Student: The target is L-ectoine synthase: MYCCYDRKKTIAVPEPFKRYITPIFMKDNGEIQDSGFSIHLTEWEPGCKVDYHSHDGGLEAMYCLSGRGIAAVDGKIHEFRPDTVIIAAEHEKHQIINTGEEMLRVLCISMPPVTGKDLGKRAIEAINGQDIL

The starting minibinder is: SKEARERALEAARSVLILSDWYKDLLTEEEAKEFKKAIELVDDLMEGKRKLSEEEIDFIDKNVRKMLKIAGINFSNEKLDRIFELIRENFLKR

Folding the sequences together gives this model.
Amino acid sequence: MYCCYDRKKTIAVPEPFKRYITPIFMKDNGEIQDSGFSIHLTEWEPGCKVDYHSHDGGLEAMYCLSGRGIAAVDGKIHEFRPDTVIIAAEHEKHQIINTGEEMLRVLCISMPPVTGKDLGKRAIEAINGQDIL
Amino acid sequence: SKEARERALEAARSVLILSDWYKDLLTEEEAKEFKKAIELVDDLMEGKRKLSEEEIDFIDKNVRKMLKIAGINFSNEKLDRIFELIRENFLKR
């Protein structure tokens, strides 16, 4: 199987998250069963700050491809720059902030895998929770 | 505001692109309609042209249809506001 980033599939999540989410290799890919992981790209605009924590029994790897920021993982602060990675374990709270002047581009690997449907639903639900004025 | 109208376009497009993941639930006609709706939104986002009332109504209808197909309970008040912003800023005079 071959897959790549395709900007045409990107979902924009406006304020407060100001980020773009692009599915690459999802659980519901139709070709590979039981991969154990999924891959998506997330891009944060400058100044973007996102809080979250991993689901039960799951891991998320966030590999910085380009840009610059900081990451707080369970209260510890780390530099987040190209070729660094954050591994978020079950129930760990973490926050990533784009402190640079360019888009922060992050390759995200989820275990267990997420579906493109679930990724898309989560993004649209975030839009619904926002004030569009 | 300029930011609000851009966010309205992004929101509409983000809903419509869900059609890529729901192909199994779409008729051929629905798939063609969602593709057309995305092209119309892209025309607005790229600044190529403004749209007719009928073209904006087509986007509105398809955004609401996609949310129904996906089973997403999205606020009608926010949908109305999204399309109010789009009509105010991008309707051809």

All structures and binding outcomes here are computed predictions, not laboratory measurements.

The first step puts leucine in place of the binder's Trp21. Does this variant bind less well than the reference, meaning the best design so far?

Tutor: No, it is predicted to bind better, and it becomes the reference. Trp21, on helix 1, lies against the target's Pro23, Met26, Asp28, Gly116 and Lys117. Leucine keeps only Pro23 and Gly116, but the binder's Asp20 and Leu25 now reach target Lys9 and Lys117, respectively. The smaller side chain may let its neighbours settle closer.

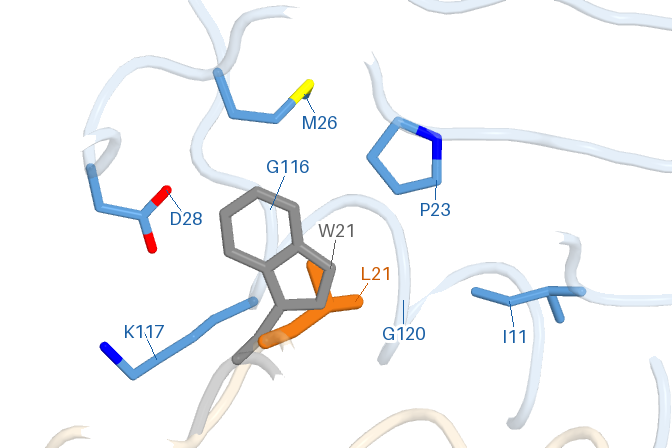
Leucine (orange) in place of Trp21 (gray), with target residues in blue, including Pro23, Met26, Asp28 and Gly116. Only one of the repeated predictions is pictured each time, with dashes for its possible hydrogen bonds; the text follows the consensus of the predictions, so the two can differ.

Student: True or false: with alanine in place of Ile72 and tyrosine in place of Phe74, the binder holds less tightly than the reference.

Tutor: False; predicted binding is roughly equal, and the reference stays. In this loop, alanine gives up most of isoleucine's packing against target Lys121 and Ile124, while tyrosine keeps the ring's contacts with target Ile124, Ile127 and Asn128. New hydrogen bonds, including ones from the loop backbone to target Lys121 and Glu125, may compensate.

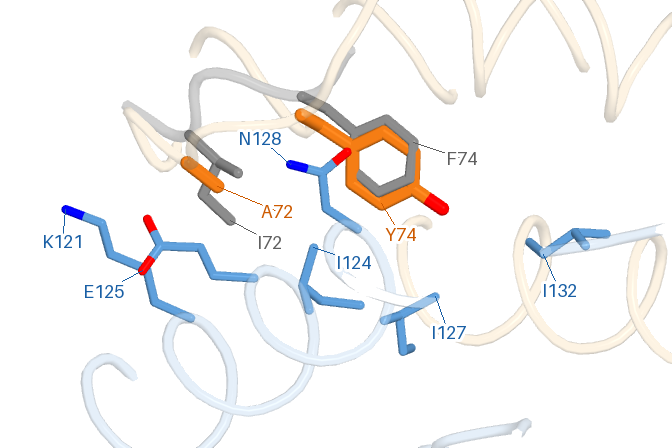
Alanine in place of Ile72 and tyrosine in place of Phe74, with target Lys121, Ile124, Ile127 and Asn128.

Student: Could leucine in place of Arg7 and lysine in place of Arg13 cost the binder some grip?

Tutor: Yes, the modelled grip loosens. On helix 1, leucine still rests against target Pro14 and Ile132, but lysine loses Arg13's hydrogen bond to the backbone of target Lys8. The binder's Leu25 also leaves target Lys117. The missing bond is a plausible cause, though this step cannot separate the mutations.

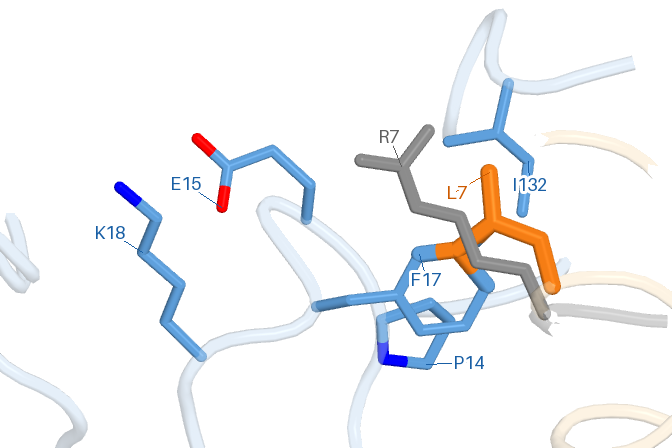
Leucine in place of Arg7, with target Pro14, Glu15 and Ile132.

Student: Assume the binder has tyrosine in place of Ile17 and leucine in place of Lys78. Is binding predicted to drop?

Tutor: Yes, it is predicted to drop sharply. Ile17 on helix 1 nestles against target Lys9 and Ile11, whereas tyrosine finds no lasting contact. Lys78 on helix 4 donates hydrogen bonds to the target backbone at Asn128 and Gln130, which leucine's side chain cannot do. Either loss could matter.

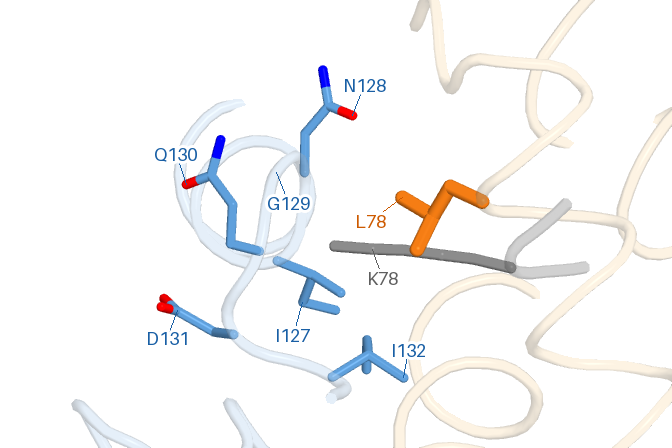
Leucine in place of Lys78, with target Ile127, Asn128, Gly129 and Gln130.

Student: What is the expected outcome of lysine in place of the binder's Arg13, with proline in place of Arg81?

Tutor: Binding is expected to be severely impaired. Arg13 bonds to target Lys8 and Arg81 leans on target Leu133, but the variant cannot be placed reliably, so its contacts are unknown. Proline lacks the backbone hydrogen that holds a helix together and may disrupt helix 4.

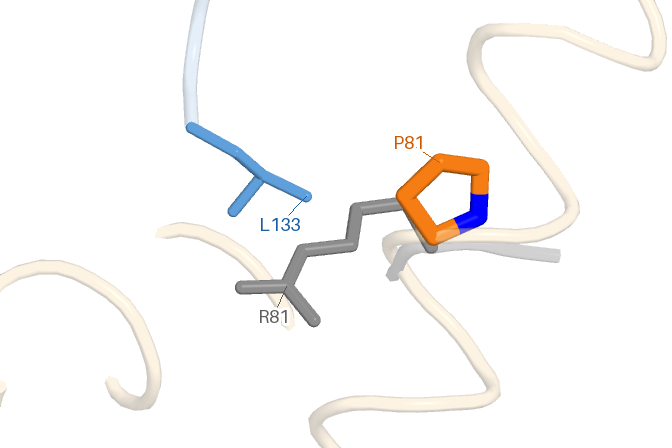
Proline in place of Arg81, with target Leu133.

Student: Does a binder with aspartate in place of Ile17 and isoleucine in place of Leu85 bind less well than the reference?

Tutor: Yes, far less well in the prediction. Position 85 on helix 4 still touches target Leu133. Aspartate, however, loses the packing against target Lys9 and Ile11, and the binder's Asp20 loses its salt bridge to that lysine. The contacts point to position 17 without isolating it.

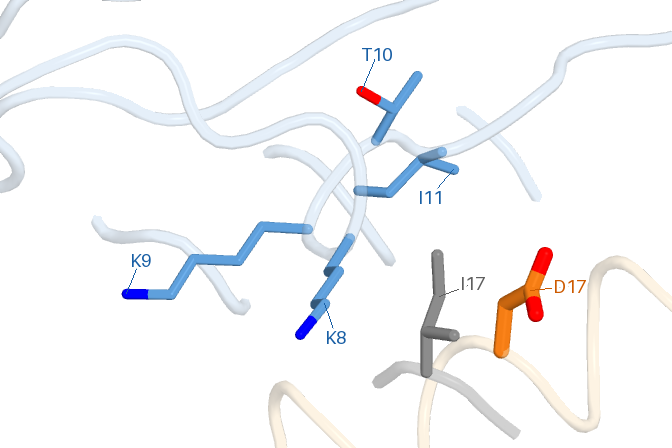
Aspartate in place of Ile17, with target Lys9 and Ile11.

Student: True or false: leucine in place of the binder's Arg13, alone, weakens binding.

Tutor: True, it is predicted to bind less tightly. Leucine's side chain cannot hydrogen-bond to the backbone of target Lys8 and finds no other stable partner. Further along helix 1, the binder's Asp20, Leu21 and Leu25 each lose a packing contact, suggesting that arginine helps seat this whole stretch.

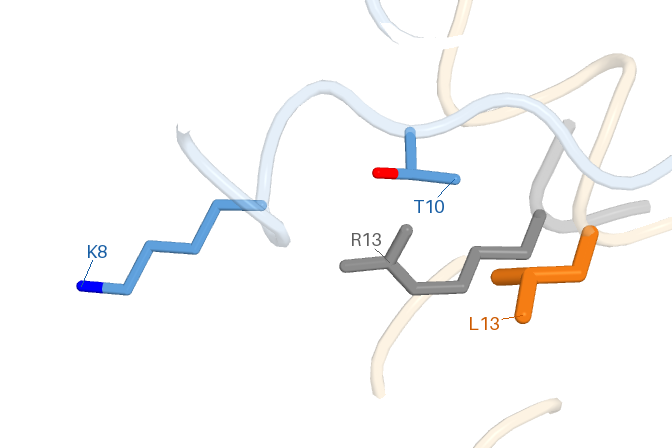
Leucine in place of Arg13, with target Lys8 and Thr10.

Student: Could lysine in place of Arg81 loosen the binder's grip?

Tutor: No, the computed grip stays as before, and the reference is unchanged. Lysine keeps the positive charge but loses arginine's contact with target Leu133, so that contact appears to contribute little.

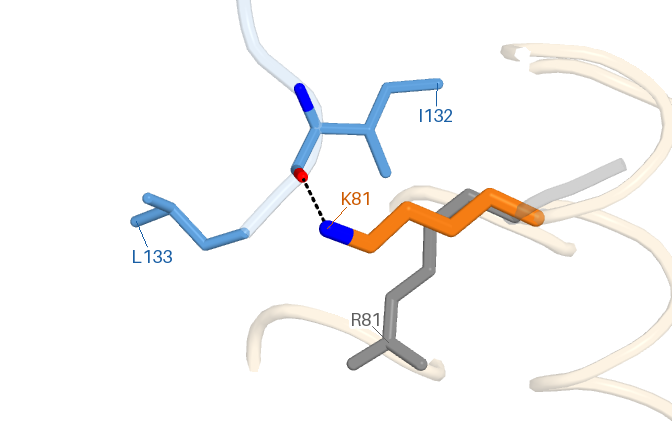
Lysine in place of Arg81, with target Ile132 and Leu133.

Student: Suppose phenylalanine goes in place of the binder's Arg13. Is binding predicted to drop?

Tutor: Yes, it is predicted to drop. The ring only grazes target Lys8 and Thr10, and the binder's Asp20 and Leu25 again lose packing. Hydrophobic bulk seems a poor substitute for arginine's hydrogen bond to the target backbone.

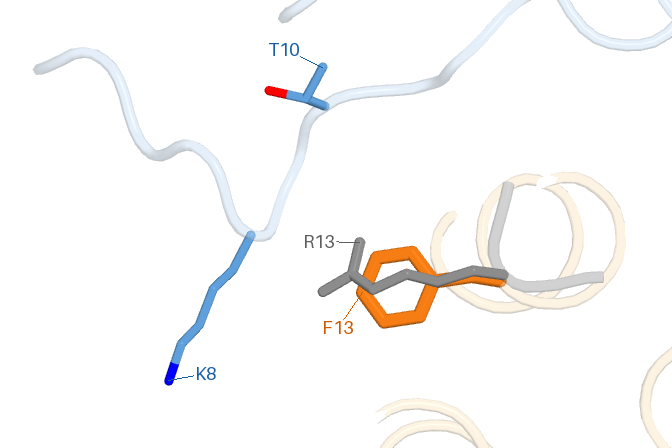
Phenylalanine in place of Arg13, with target Lys8 and Thr10.

Student: Give the expected outcome for a binder with arginine in place of Glu3 and tryptophan in place of Tyr22.

Tutor: It is expected to be comparable to the reference, so neither mutation is kept. Both are on helix 1. Arginine forms a salt bridge with target Glu15, where glutamate has no regular partner. Tryptophan lies against target Lys117 as tyrosine does. That lysine gains a hydrogen bond to the binder's backbone but loses touch with its Leu25. An extra salt bridge need not improve a design.

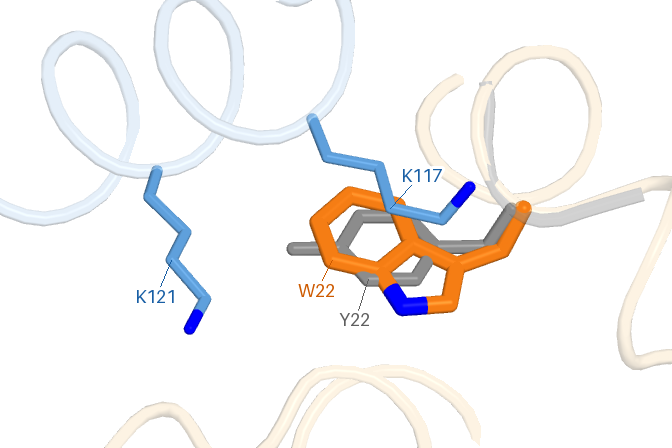
Tryptophan in place of Tyr22, with target Lys117 and Lys121.

Student: Does the variant with serine in place of Leu21 bind less well?

Tutor: No, it is predicted to bind about as well, and leucine stays. Serine keeps target Gly116 and trades Pro23 for Lys117, which the binder's Leu25 releases. Position 21 apparently does not require a large hydrophobic side chain.

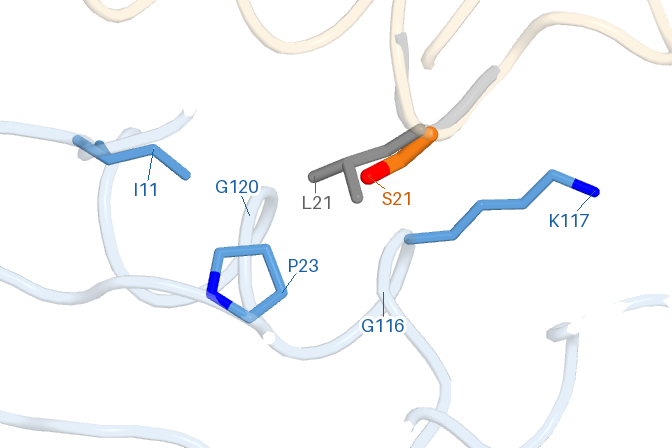
Serine in place of Leu21, with target Pro23, Gly116 and Lys117.

Student: True or false: aspartate in place of Ile17, by itself, makes the binder hold less tightly.

Tutor: True, predicted binding is much weaker. Packing against target Lys9 and Ile11 disappears, along with binder Asp20's salt bridge and binder Leu21's contact with target Pro23. This mutation is thus enough to explain the earlier drop when paired with isoleucine at 85. Despite the nearby positive charge, the site seems to want a hydrophobic partner for Ile11 and the lysine's carbon chain.

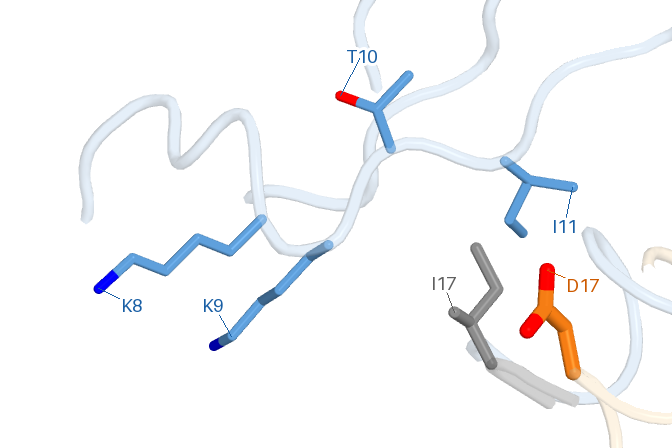
Aspartate in place of Ile17, with target Lys8, Lys9, Thr10 and Ile11.

Student: Could tyrosine in place of Leu21 and methionine in place of Tyr22 cost the binder some grip?

Tutor: Yes, the modelled grip loosens greatly. Tyrosine keeps leucine's contacts and adds target Ile11 and a hydrogen bond to the backbone of Lys9, while position 22 moves from target Lys117 to Ile124. But the binder shifts: its Ser14 loses a hydrogen bond to target Ala12, and its Val15 and Leu18 leave target Ile124 and Gly120, respectively. Local gains seem to come at the expense of the overall fit.

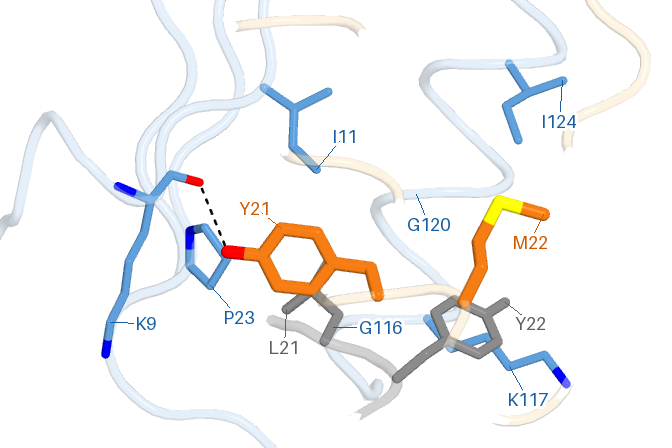
Tyrosine in place of Leu21 and methionine in place of Tyr22, with target Lys9, Ile11, Pro23, Lys117 and Ile124.

Student: Assume the binder has proline in place of Asp20 and valine in place of Ala70. Is binding predicted to drop?

Tutor: Yes, it is predicted to fall steeply. Proline removes the packing and salt bridge with target Lys9 and may distort helix 1. Valine on helix 3, like alanine, only brushes target Lys121. Other losses include the backbone hydrogen bond from binder Ser75 to target Asn128. Proline is the likelier cause, though valine may contribute.

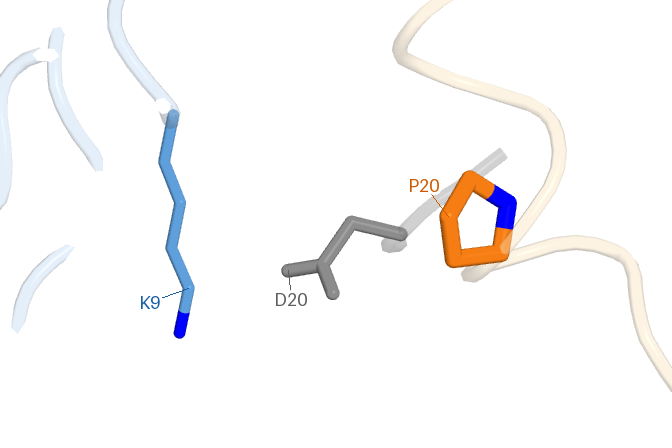
Proline in place of Asp20, with target Lys9.

Student: What is expected of phenylalanine in place of both Tyr22 and Leu85 in the binder?

Tutor: Binding is expected to improve, and this becomes the reference. Phe22 keeps target Lys117 and adds Lys121, plausibly lying along their carbon chains. Phe85 meets target Leu133 as leucine does. The binder's Arg81 leaves that residue for a salt bridge with target Asp131, and its Glu6 pairs with target Lys18. Neither mutation can take sole credit.

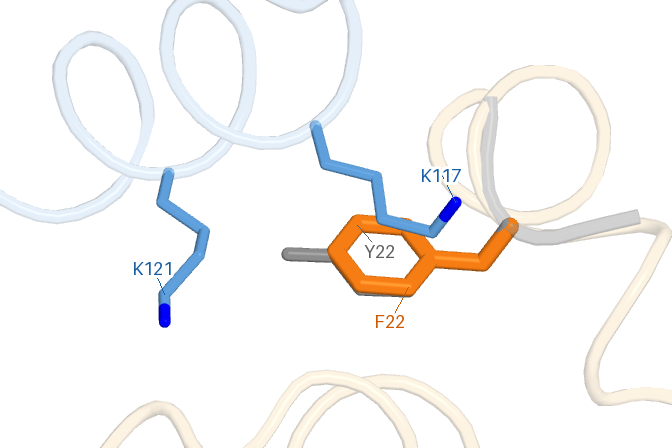
Phenylalanine in place of Tyr22, with target Lys117 and Lys121.

Student: Does a binder with lysine in place of Glu6 and glutamine in place of Glu10 bind less well than that reference?

Tutor: No, it is predicted to bind better, and both mutations are carried forward. These helix 1 positions each lose a salt bridge to target Lys18. Glutamine still rests on target Ala12, while lysine only skims target Tyr20 and Glu45. The contacts do not explain the gain, although less negative charge near target glutamates might help.

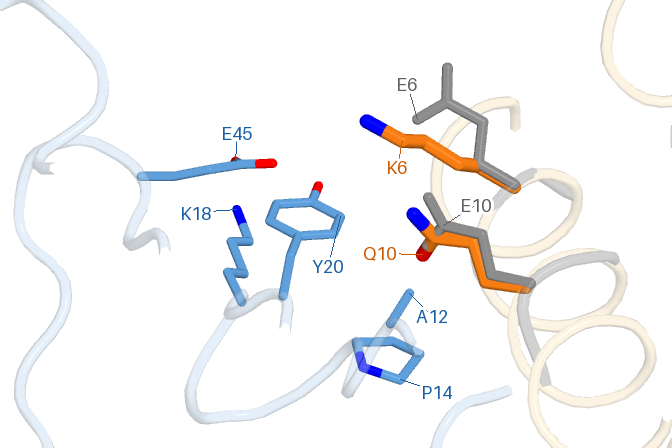
Lysine in place of Glu6 and glutamine in place of Glu10, with target Ala12, Lys18, Tyr20 and Glu45.

Student: True or false: alanine in place of Leu21 and methionine in place of Leu67 make the binder hold less tightly.

Tutor: True, computed binding is weaker. Alanine keeps target Gly116 and swaps Pro23 for packing and a backbone hydrogen bond with Lys117. On helix 3, methionine loses leucine's faint contact with target Ile124. Since serine is tolerated at 21 in an earlier reference, small size alone is an uncertain explanation.

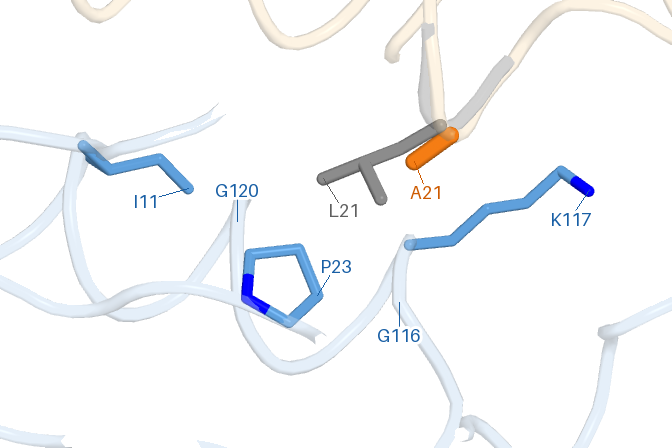
Alanine in place of Leu21, with target Pro23, Gly116 and Lys117.

Student: Could phenylalanine in place of Leu21 and aspartate in place of Phe22 cost the binder some grip?

Tutor: Yes, the predicted grip is far looser. Phenylalanine adds target Ile11 to leucine's contacts. Aspartate exchanges the ring's packing against target Lys117 and Lys121 for a salt bridge to Lys117, while the binder's Asp24 loses its own bridge to that lysine. Lost packing at 22, crowding at 21, or both may be responsible.

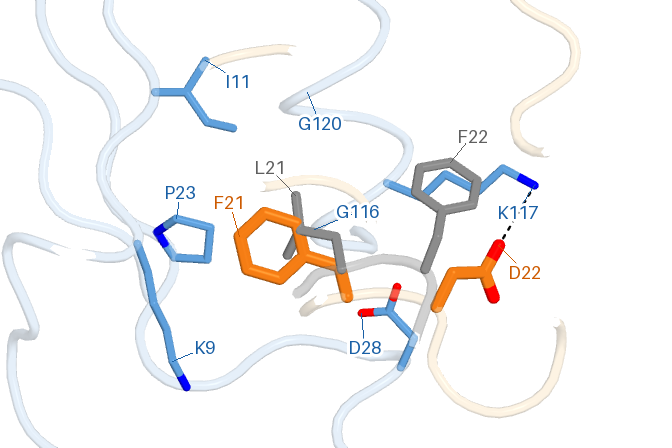
Phenylalanine in place of Leu21 and aspartate in place of Phe22, with target Ile11, Pro23, Gly116 and Lys117.

Student: Which design ranks highest overall?

Tutor: The one with lysine in place of Glu6, glutamine in place of Glu10, leucine in place of Trp21, and phenylalanine in place of Tyr22 and Leu85. It is predicted to bind far better than the start, with a confidently modelled interface. Its sequence is: SKEARKRALQAARSVLILSDLFKDLLTEEEAKEFKKAIELVDDLMEGKRKLSEEEIDFIDKNVRKMLKIAGINFSNEKLDRIFEFIRENFLKR

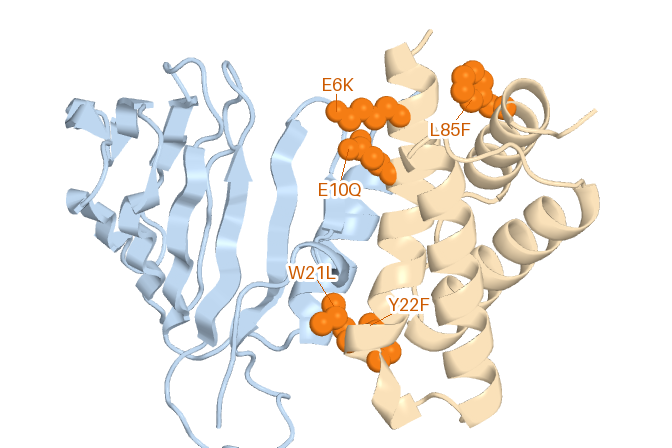
The final complex, with the target pale blue, the binder pale orange and side chains that differ from the start as orange spheres.

Student: What does this target want from a binder?

Tutor: The predictions most clearly favor two binder residues on helix 1: arginine at 13, bonding to the target backbone, and hydrophobic isoleucine at 17, against target Lys9. They prefer leucine or serine to tryptophan at 21. Paired mutations give less certain support for an aromatic ring at 22, aspartate at 20, a hydrogen bond donor at 78, phenylalanine at 85, and lysine and glutamine at 6 and 10.

The best model also keeps binder Ser14 bonded to target Ala12, and surrounds target Ile124 with the binder's hydrophobic Val15, Leu18, Ile72 and Phe74. The predictions disfavor hydrophobic replacements at 13, aspartate at 17, and variants with aromatic bulk at 21 or proline within a contacting helix.